# Fitting a nanobody to ribosomal protein S17

The target is ribosomal protein S17 from Pseudogymnoascus: MSAPQSRVINAVVLTAGLMQKTVKVRIGGQKWNKHVRKYFNYPQTVLVHDPRSSLRAGDIIEISSGWRVSKSVRHVVSRIIAPFGEPIEARPSVMTEVERLEERRLKKEAKQLRRAKIGTEEKIEENA

The binder, a nanobody (VHH), starts as: EVQLVESGGGLVQAGGSLRLSCVASGITLDYFAQAWYRQPPGNERDWVATILGDRTGYADSVKGRFTVSRDNAKNTLYLQMNSLEPEDTATYYCWDHSYNIWGQGTLVTVSS

The site is mostly strand and loop. The target's V12, L14 and I60 offer hydrophobic surface near R26. Its G28, G29, Q30 and Y39 to N41 face the binder's CDR3, while I81 to G85 face CDR2 and the framework.

Numbering runs sequentially along each chain rather than following an antibody scheme, and every replacement is in the binder. All structures and outcomes here are a model's predictions, and none has been checked by experiment.

## CDR1 and CDR3 along the strands

The first mutant is D30->E, at a CDR1 aspartate that only grazes the target's R26 and N41. Incorporating it is predicted to reduce affinity sharply. The model finds no reliable pose, and such faint original contacts don't explain why.

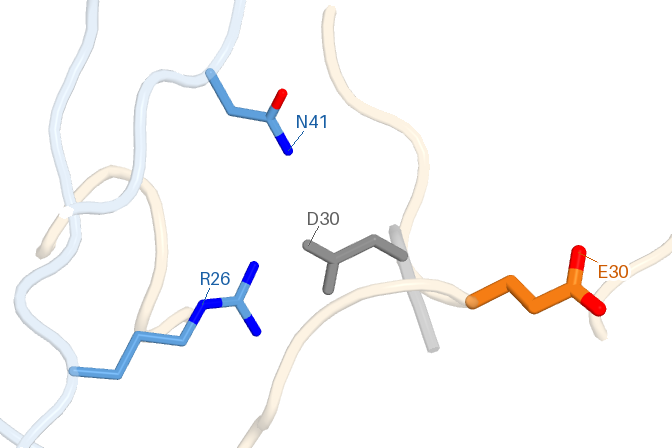
D30->E overlaid on the earlier pose near R26 and N41, with the old side chain gray, the new one orange and target residues blue. These views use one predicted model apiece and draw its polar contacts as dashes; the text counts only contacts that most of the models share.

F32 rests against the target's V12, L14 and R26. Consider F32->Y, which in the model worsens binding. The pose becomes uncertain, perhaps because the added hydroxyl is awkward on a largely hydrophobic patch.

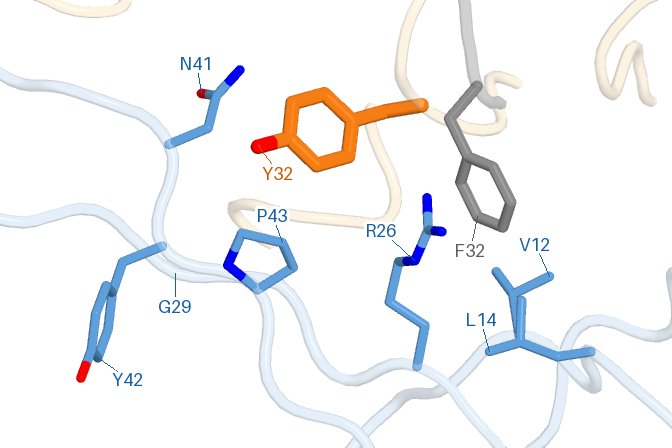
F32->Y with the target's V12, L14 and R26.

In CDR3, Y99 lies against the target's Q30, F40 and N41, hydrogen bonding to the N41 backbone and, through its own backbone, to Q30. Given Y99->R, the model expects greatly diminished binding. No clear pose emerges. A flexible, charged arginine is probably a poor substitute for a flat ring.

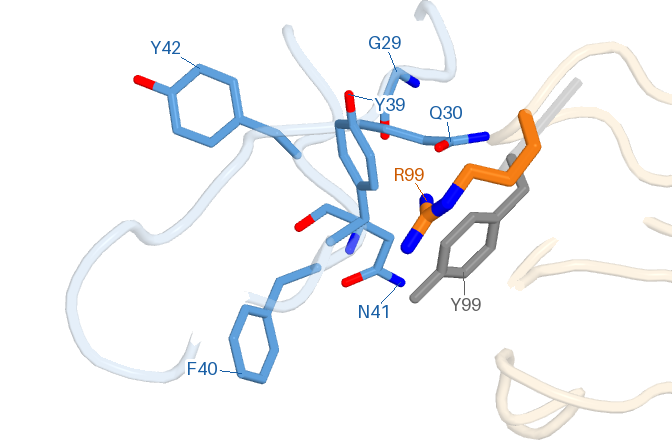
Y99->R overlaid on the earlier pose, near the target's Q30, F40 and N41.

A33->P replaces an alanine that just brushes the target's V12. Incorporating it is predicted to leave affinity about the same, so it is not kept. Proline packs on V12, but F32 loses that contact, W95 leaves the target's N10, and H97 loses its hydrogen bond to the R26 backbone. Gain and losses may cancel.

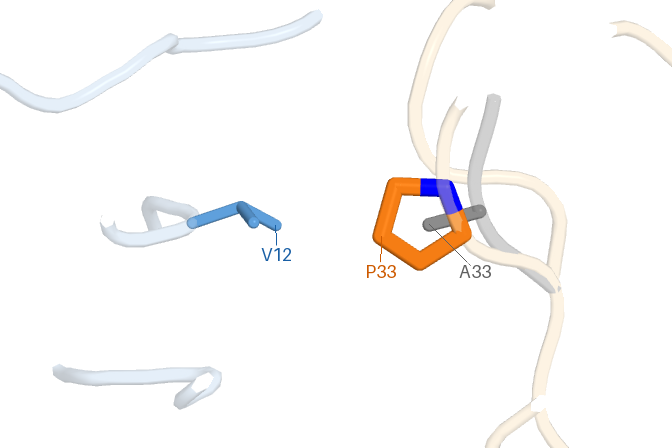
A33->P beside the target's V12.

Besides making that hydrogen bond, H97 sits against the target's A11, V12, R26 and I27. Consider H97->F, which is expected to weaken binding. The model cannot place this mutant with confidence. Phenylalanine keeps a ring but lacks histidine's nitrogens, suggesting that the polar contact matters.

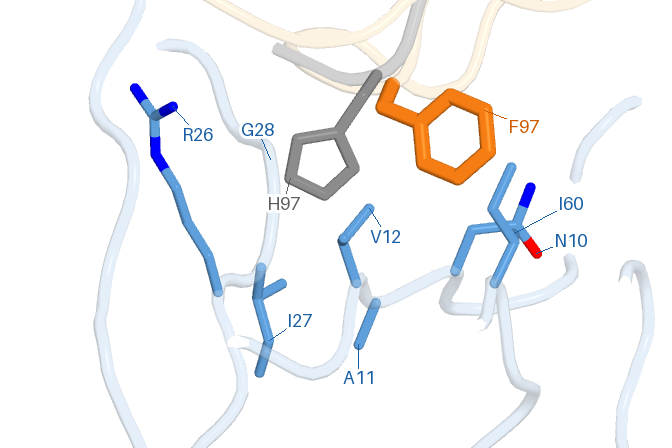
H97->F overlaid on the earlier pose, near the target's V12, R26 and I27.

N100 makes only glancing contact with the target's N10. Given N100->D, the model expects improved binding, and this becomes the best design so far. The aspartate settles against the target's G28. A negative charge may suit this lysine- and arginine-rich protein, though no salt bridge appears to account for the gain.

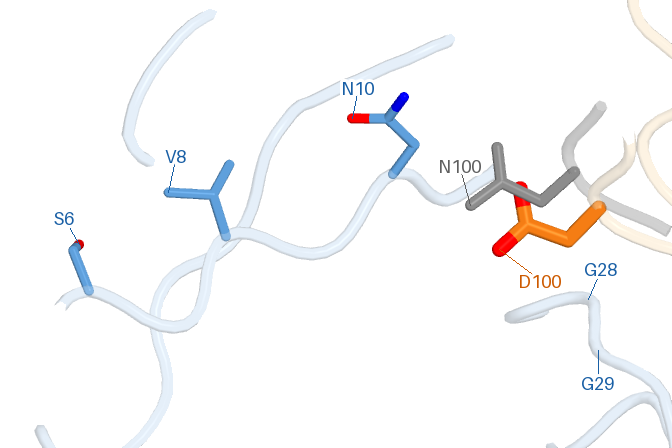
N100->D with the target's N10, G28 and G29.

## CDR2 and the P83 to G85 loop

G57->S adds a side chain where the binder hardly reaches the target's F84. Incorporating it is predicted to boost affinity, and it joins D100 in the best design so far. Serine packs on F84 and hydrogen bonds to the backbone of P83 and G85. Its small hydroxyl seems well placed to grip the loop's main chain.

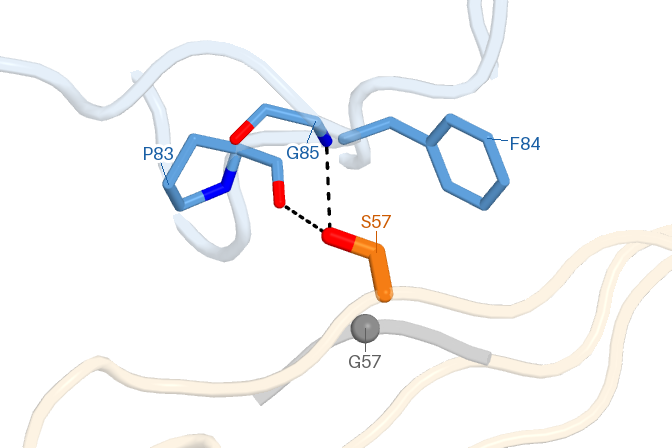
G57->S beside the target's P83, F84 and G85.

Now consider S57->D, at the serine that holds those three target residues. Modelled binding is much worse. Aspartate keeps only the G85 hydrogen bond, and the binder's T50 moves from the target's F84 to I60. The likely trouble is that a carboxylate cannot donate a hydrogen bond as serine does, and is costly to bury beside a ring.

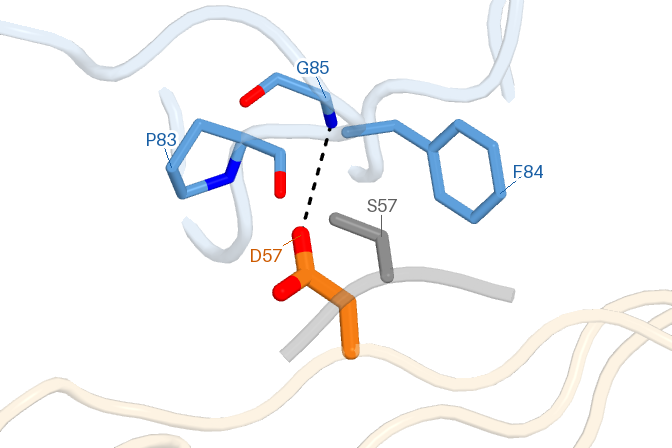
S57->D beside the target's P83, F84 and G85.

## Across the binding face

In G26->D/F32->L/T56->S, the binder's G26 and T56 only skim the target's K38 and F84 respectively, while F32 covers V12, L14 and R26. Given these replacements, the model expects far weaker binding. D26 finds no lasting partner, S56 still skims F84, and L32 misses V12. The binder's S98 also loses a hydrogen bond it had been making to the target's R26. Losing the ring at 32 may matter, but the effects cannot be separated.

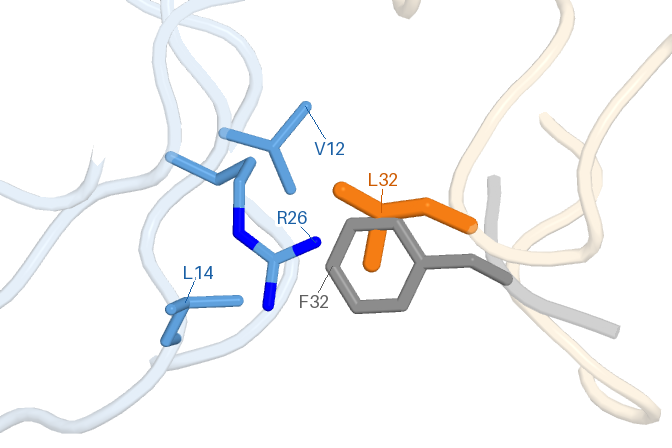
F32->L with the target's V12, L14 and R26.

L52->I/Y99->V/D100->I changes the residues that meet the target's F84, its Q30/F40/N41 surface and its G28, respectively. Incorporating all three is predicted to reduce affinity greatly. The binder shifts, and although I52 reaches the target's G58 as well as F84, V99 scarcely meets Q30 and I100 has no steady contact. H97 loses both V12 and its bond to the R26 backbone. A loosened CDR3 is a plausible cause.

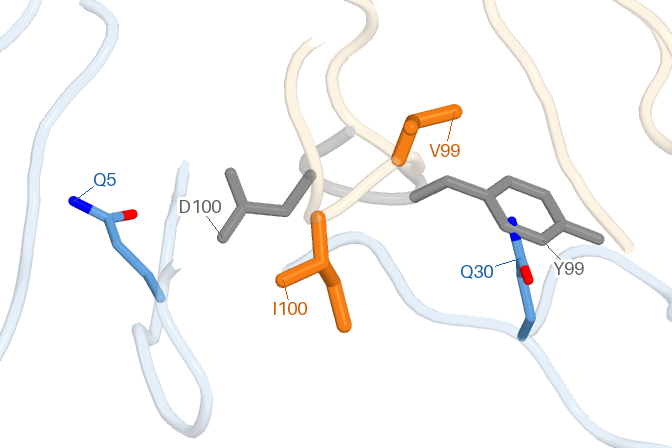
Y99->V/D100->I near the target's Q5 and Q30, with the old binder overlaid on the new pose.

Consider F32->Y/S57->F/D100->A, which alters contacts with the target's V12/L14/R26 patch, its P83 to G85 loop and its G28. Predicted binding is much worse, with no dependable pose. Y32 was already unfavorable alone, and the other replacements remove side chains that had helped, so all three may contribute.

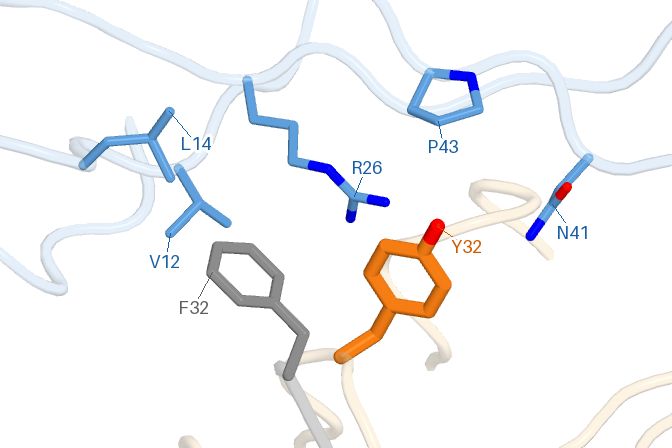
F32->Y overlaid on the earlier pose, near the target's V12, L14 and R26.

Next is Q34->T/S57->G/S98->E. Q34 has no regular partner, S57 holds the target's loop, and S98 hydrogen bonds to the target's R26 and, backbone to backbone, to G29. Given this set, the model expects severely diminished binding and cannot settle on a pose. Glycine gives up the helpful hydroxyl at 57 and glutamate may be too long at 98, but neither is isolated here.

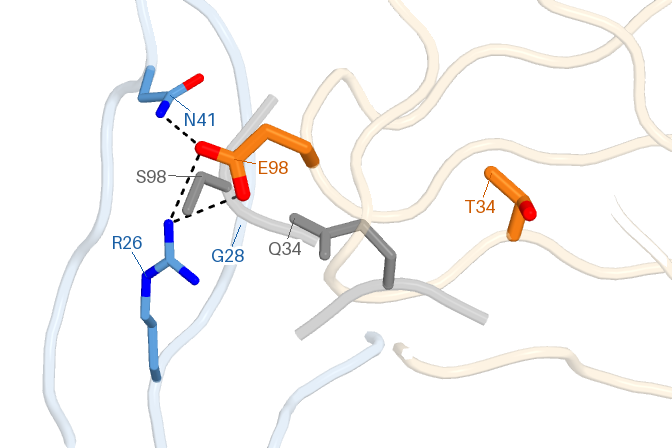
S98->E and Q34->T with the target's R26, G28 and N41.

F32->Y/R55->L/Y99->K changes both aromatic residues facing the strands, plus an arginine that leans on the target's F84. Incorporating these is predicted to cut affinity steeply, leaving the pose unresolved. Y32 and a positive charge at 99 each fared poorly before, so we learn little about L55.

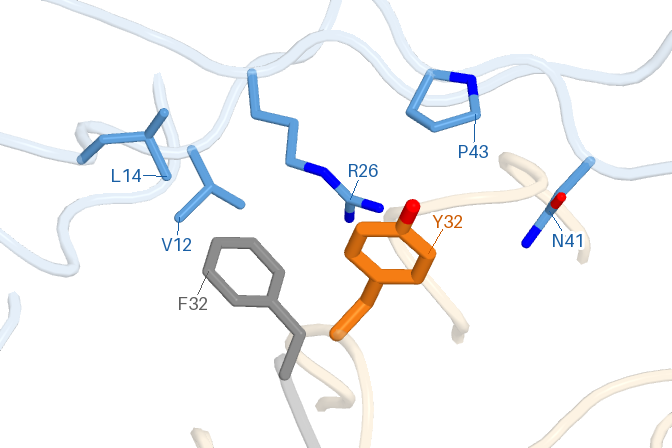
F32->Y overlaid on the earlier pose, near the target's V12, L14 and R26.

## Around V12, R26 and F40

Consider D30->E/A33->L/Y99->F. D30 and A33 lightly touch the target's R26 and V12 respectively, and Y99 lies on Q30, F40 and N41. Modelled binding improves, and all three enter the best design so far.

E30 forms a salt bridge with the target's R26, and L33 packs on V12 and I60. F99 gives up the hydrogen bond to N41 but keeps the other contacts and adds the target's Y39. Charge pairing and fuller hydrophobic packing could both help, though no single replacement can claim the gain. D30->E alone did badly in the starting design, so its value apparently depends on the surrounding sequence.

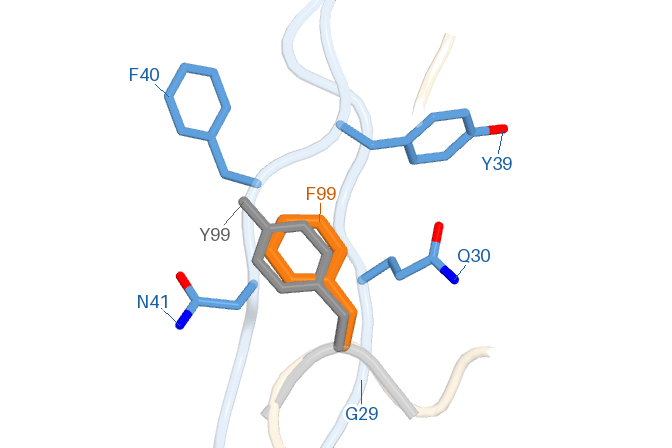
Y99->F with the target's Q30, Y39, F40 and N41.

F99 now spans the target's Q30, Y39, F40 and N41, with a backbone hydrogen bond to Q30. Given F99->P, the model expects far weaker binding. It offers no convincing pose. Proline removes both the aromatic ring and the backbone NH, and restricts the loop's shape, any of which could be responsible.

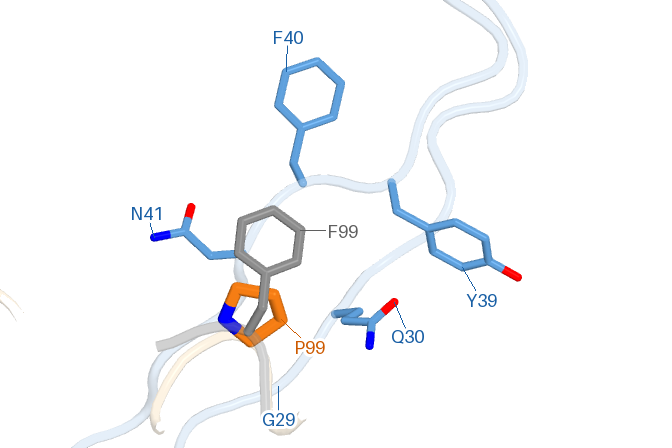
F99->P overlaid on the earlier pose, near the target's Q30, Y39, F40 and N41.

A35->Y replaces an alanine at the edge of contact with the target's I60. Incorporating it is predicted to reduce affinity drastically. The binder has no well-defined placement, possibly because there is too little room for a tyrosine.

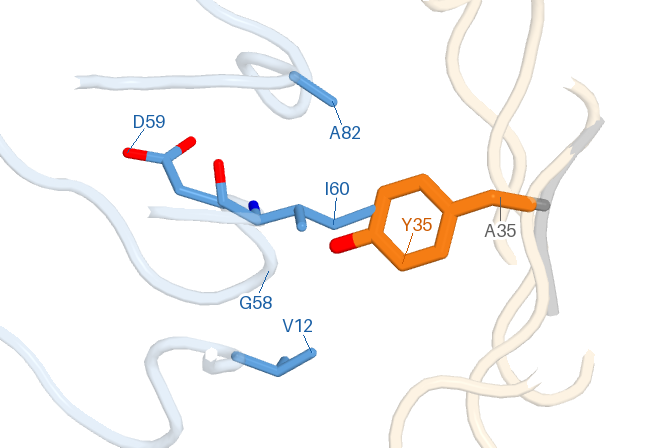
A35->Y overlaid on the earlier pose, near the target's V12, I60 and A82.

Consider L33->A/S98->D/F99->Y. L33 covers the target's V12 and I60, S98 bonds to R26 and G29, and F99 spans Q30 and Y39 to N41. Binding is expected to worsen, so the mutant is not kept.

D98 retains the G29 bond, forms a salt bridge with R26 and touches the target's P43. Y99 gains hydrogen bonds to N41 but loses Y39, and A33 makes no steady contact. The new polar contacts may not repay the lost packing, although the three replacements share the result.

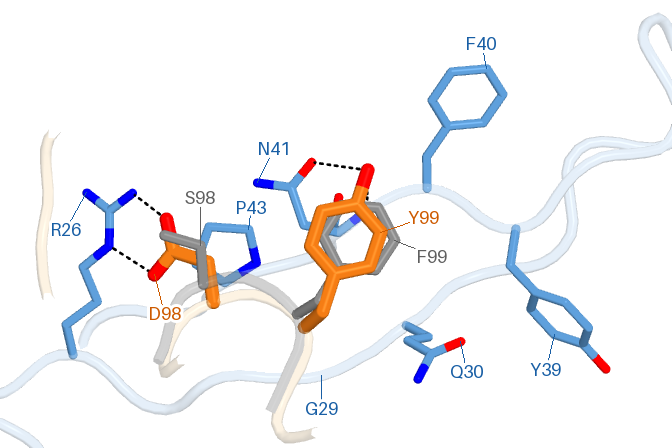
F99->Y and S98->D with the target's R26, G29, Y39, F40 and N41.

## The whole interface

The best design overall carries D30->E/A33->L/G57->S/Y99->F/N100->D. The model is confident in its interface and predicts much better binding than for the starting nanobody.

Its sequence is: EVQLVESGGGLVQAGGSLRLSCVASGITLEYFLQAWYRQPPGNERDWVATILGDRTSYADSVKGRFTVSRDNAKNTLYLQMNSLEPEDTATYYCWDHSFDIWGQGTLVTVSS

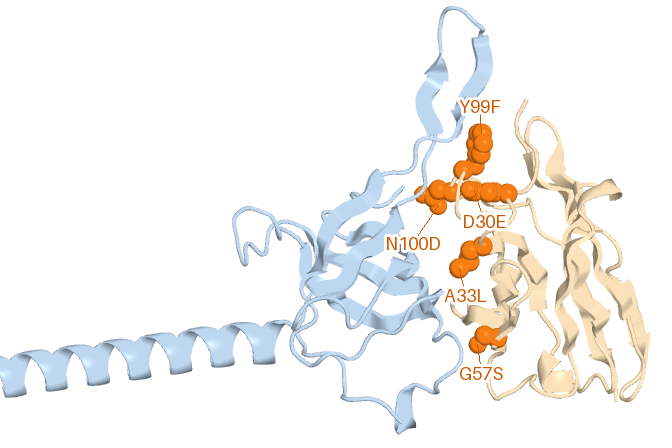
The final complex, with the target pale blue, the binder pale orange and side chains that differ from the start as orange spheres.

On the target's V12, L14 and I60, the predictions favor hydrophobic cover, supplied by the binder's F32, L33 and W95. Around the target's R26 they favor polar partners: H97 for its backbone, S98 for a further hydrogen bond and, in this combination, E30 for a salt bridge. They also favor an aromatic ring at binder position 99, lying across the target's Q30 and Y39 to N41, and an aspartate at 100 beside G28.

At the target's P83 to G85 loop, the favored partner is a small hydroxyl, S57. The binder's T50, L52 and R55 surround F84, while framework residues Y37 and W47 cover I81 to P83. The binder's D60 remains near the target's like-charged E89, and was never varied.

The predictions argue against tyrosine at binder positions 32 and 35, aspartate at 57, phenylalanine at 97, and giving up the aromatic ring at 99.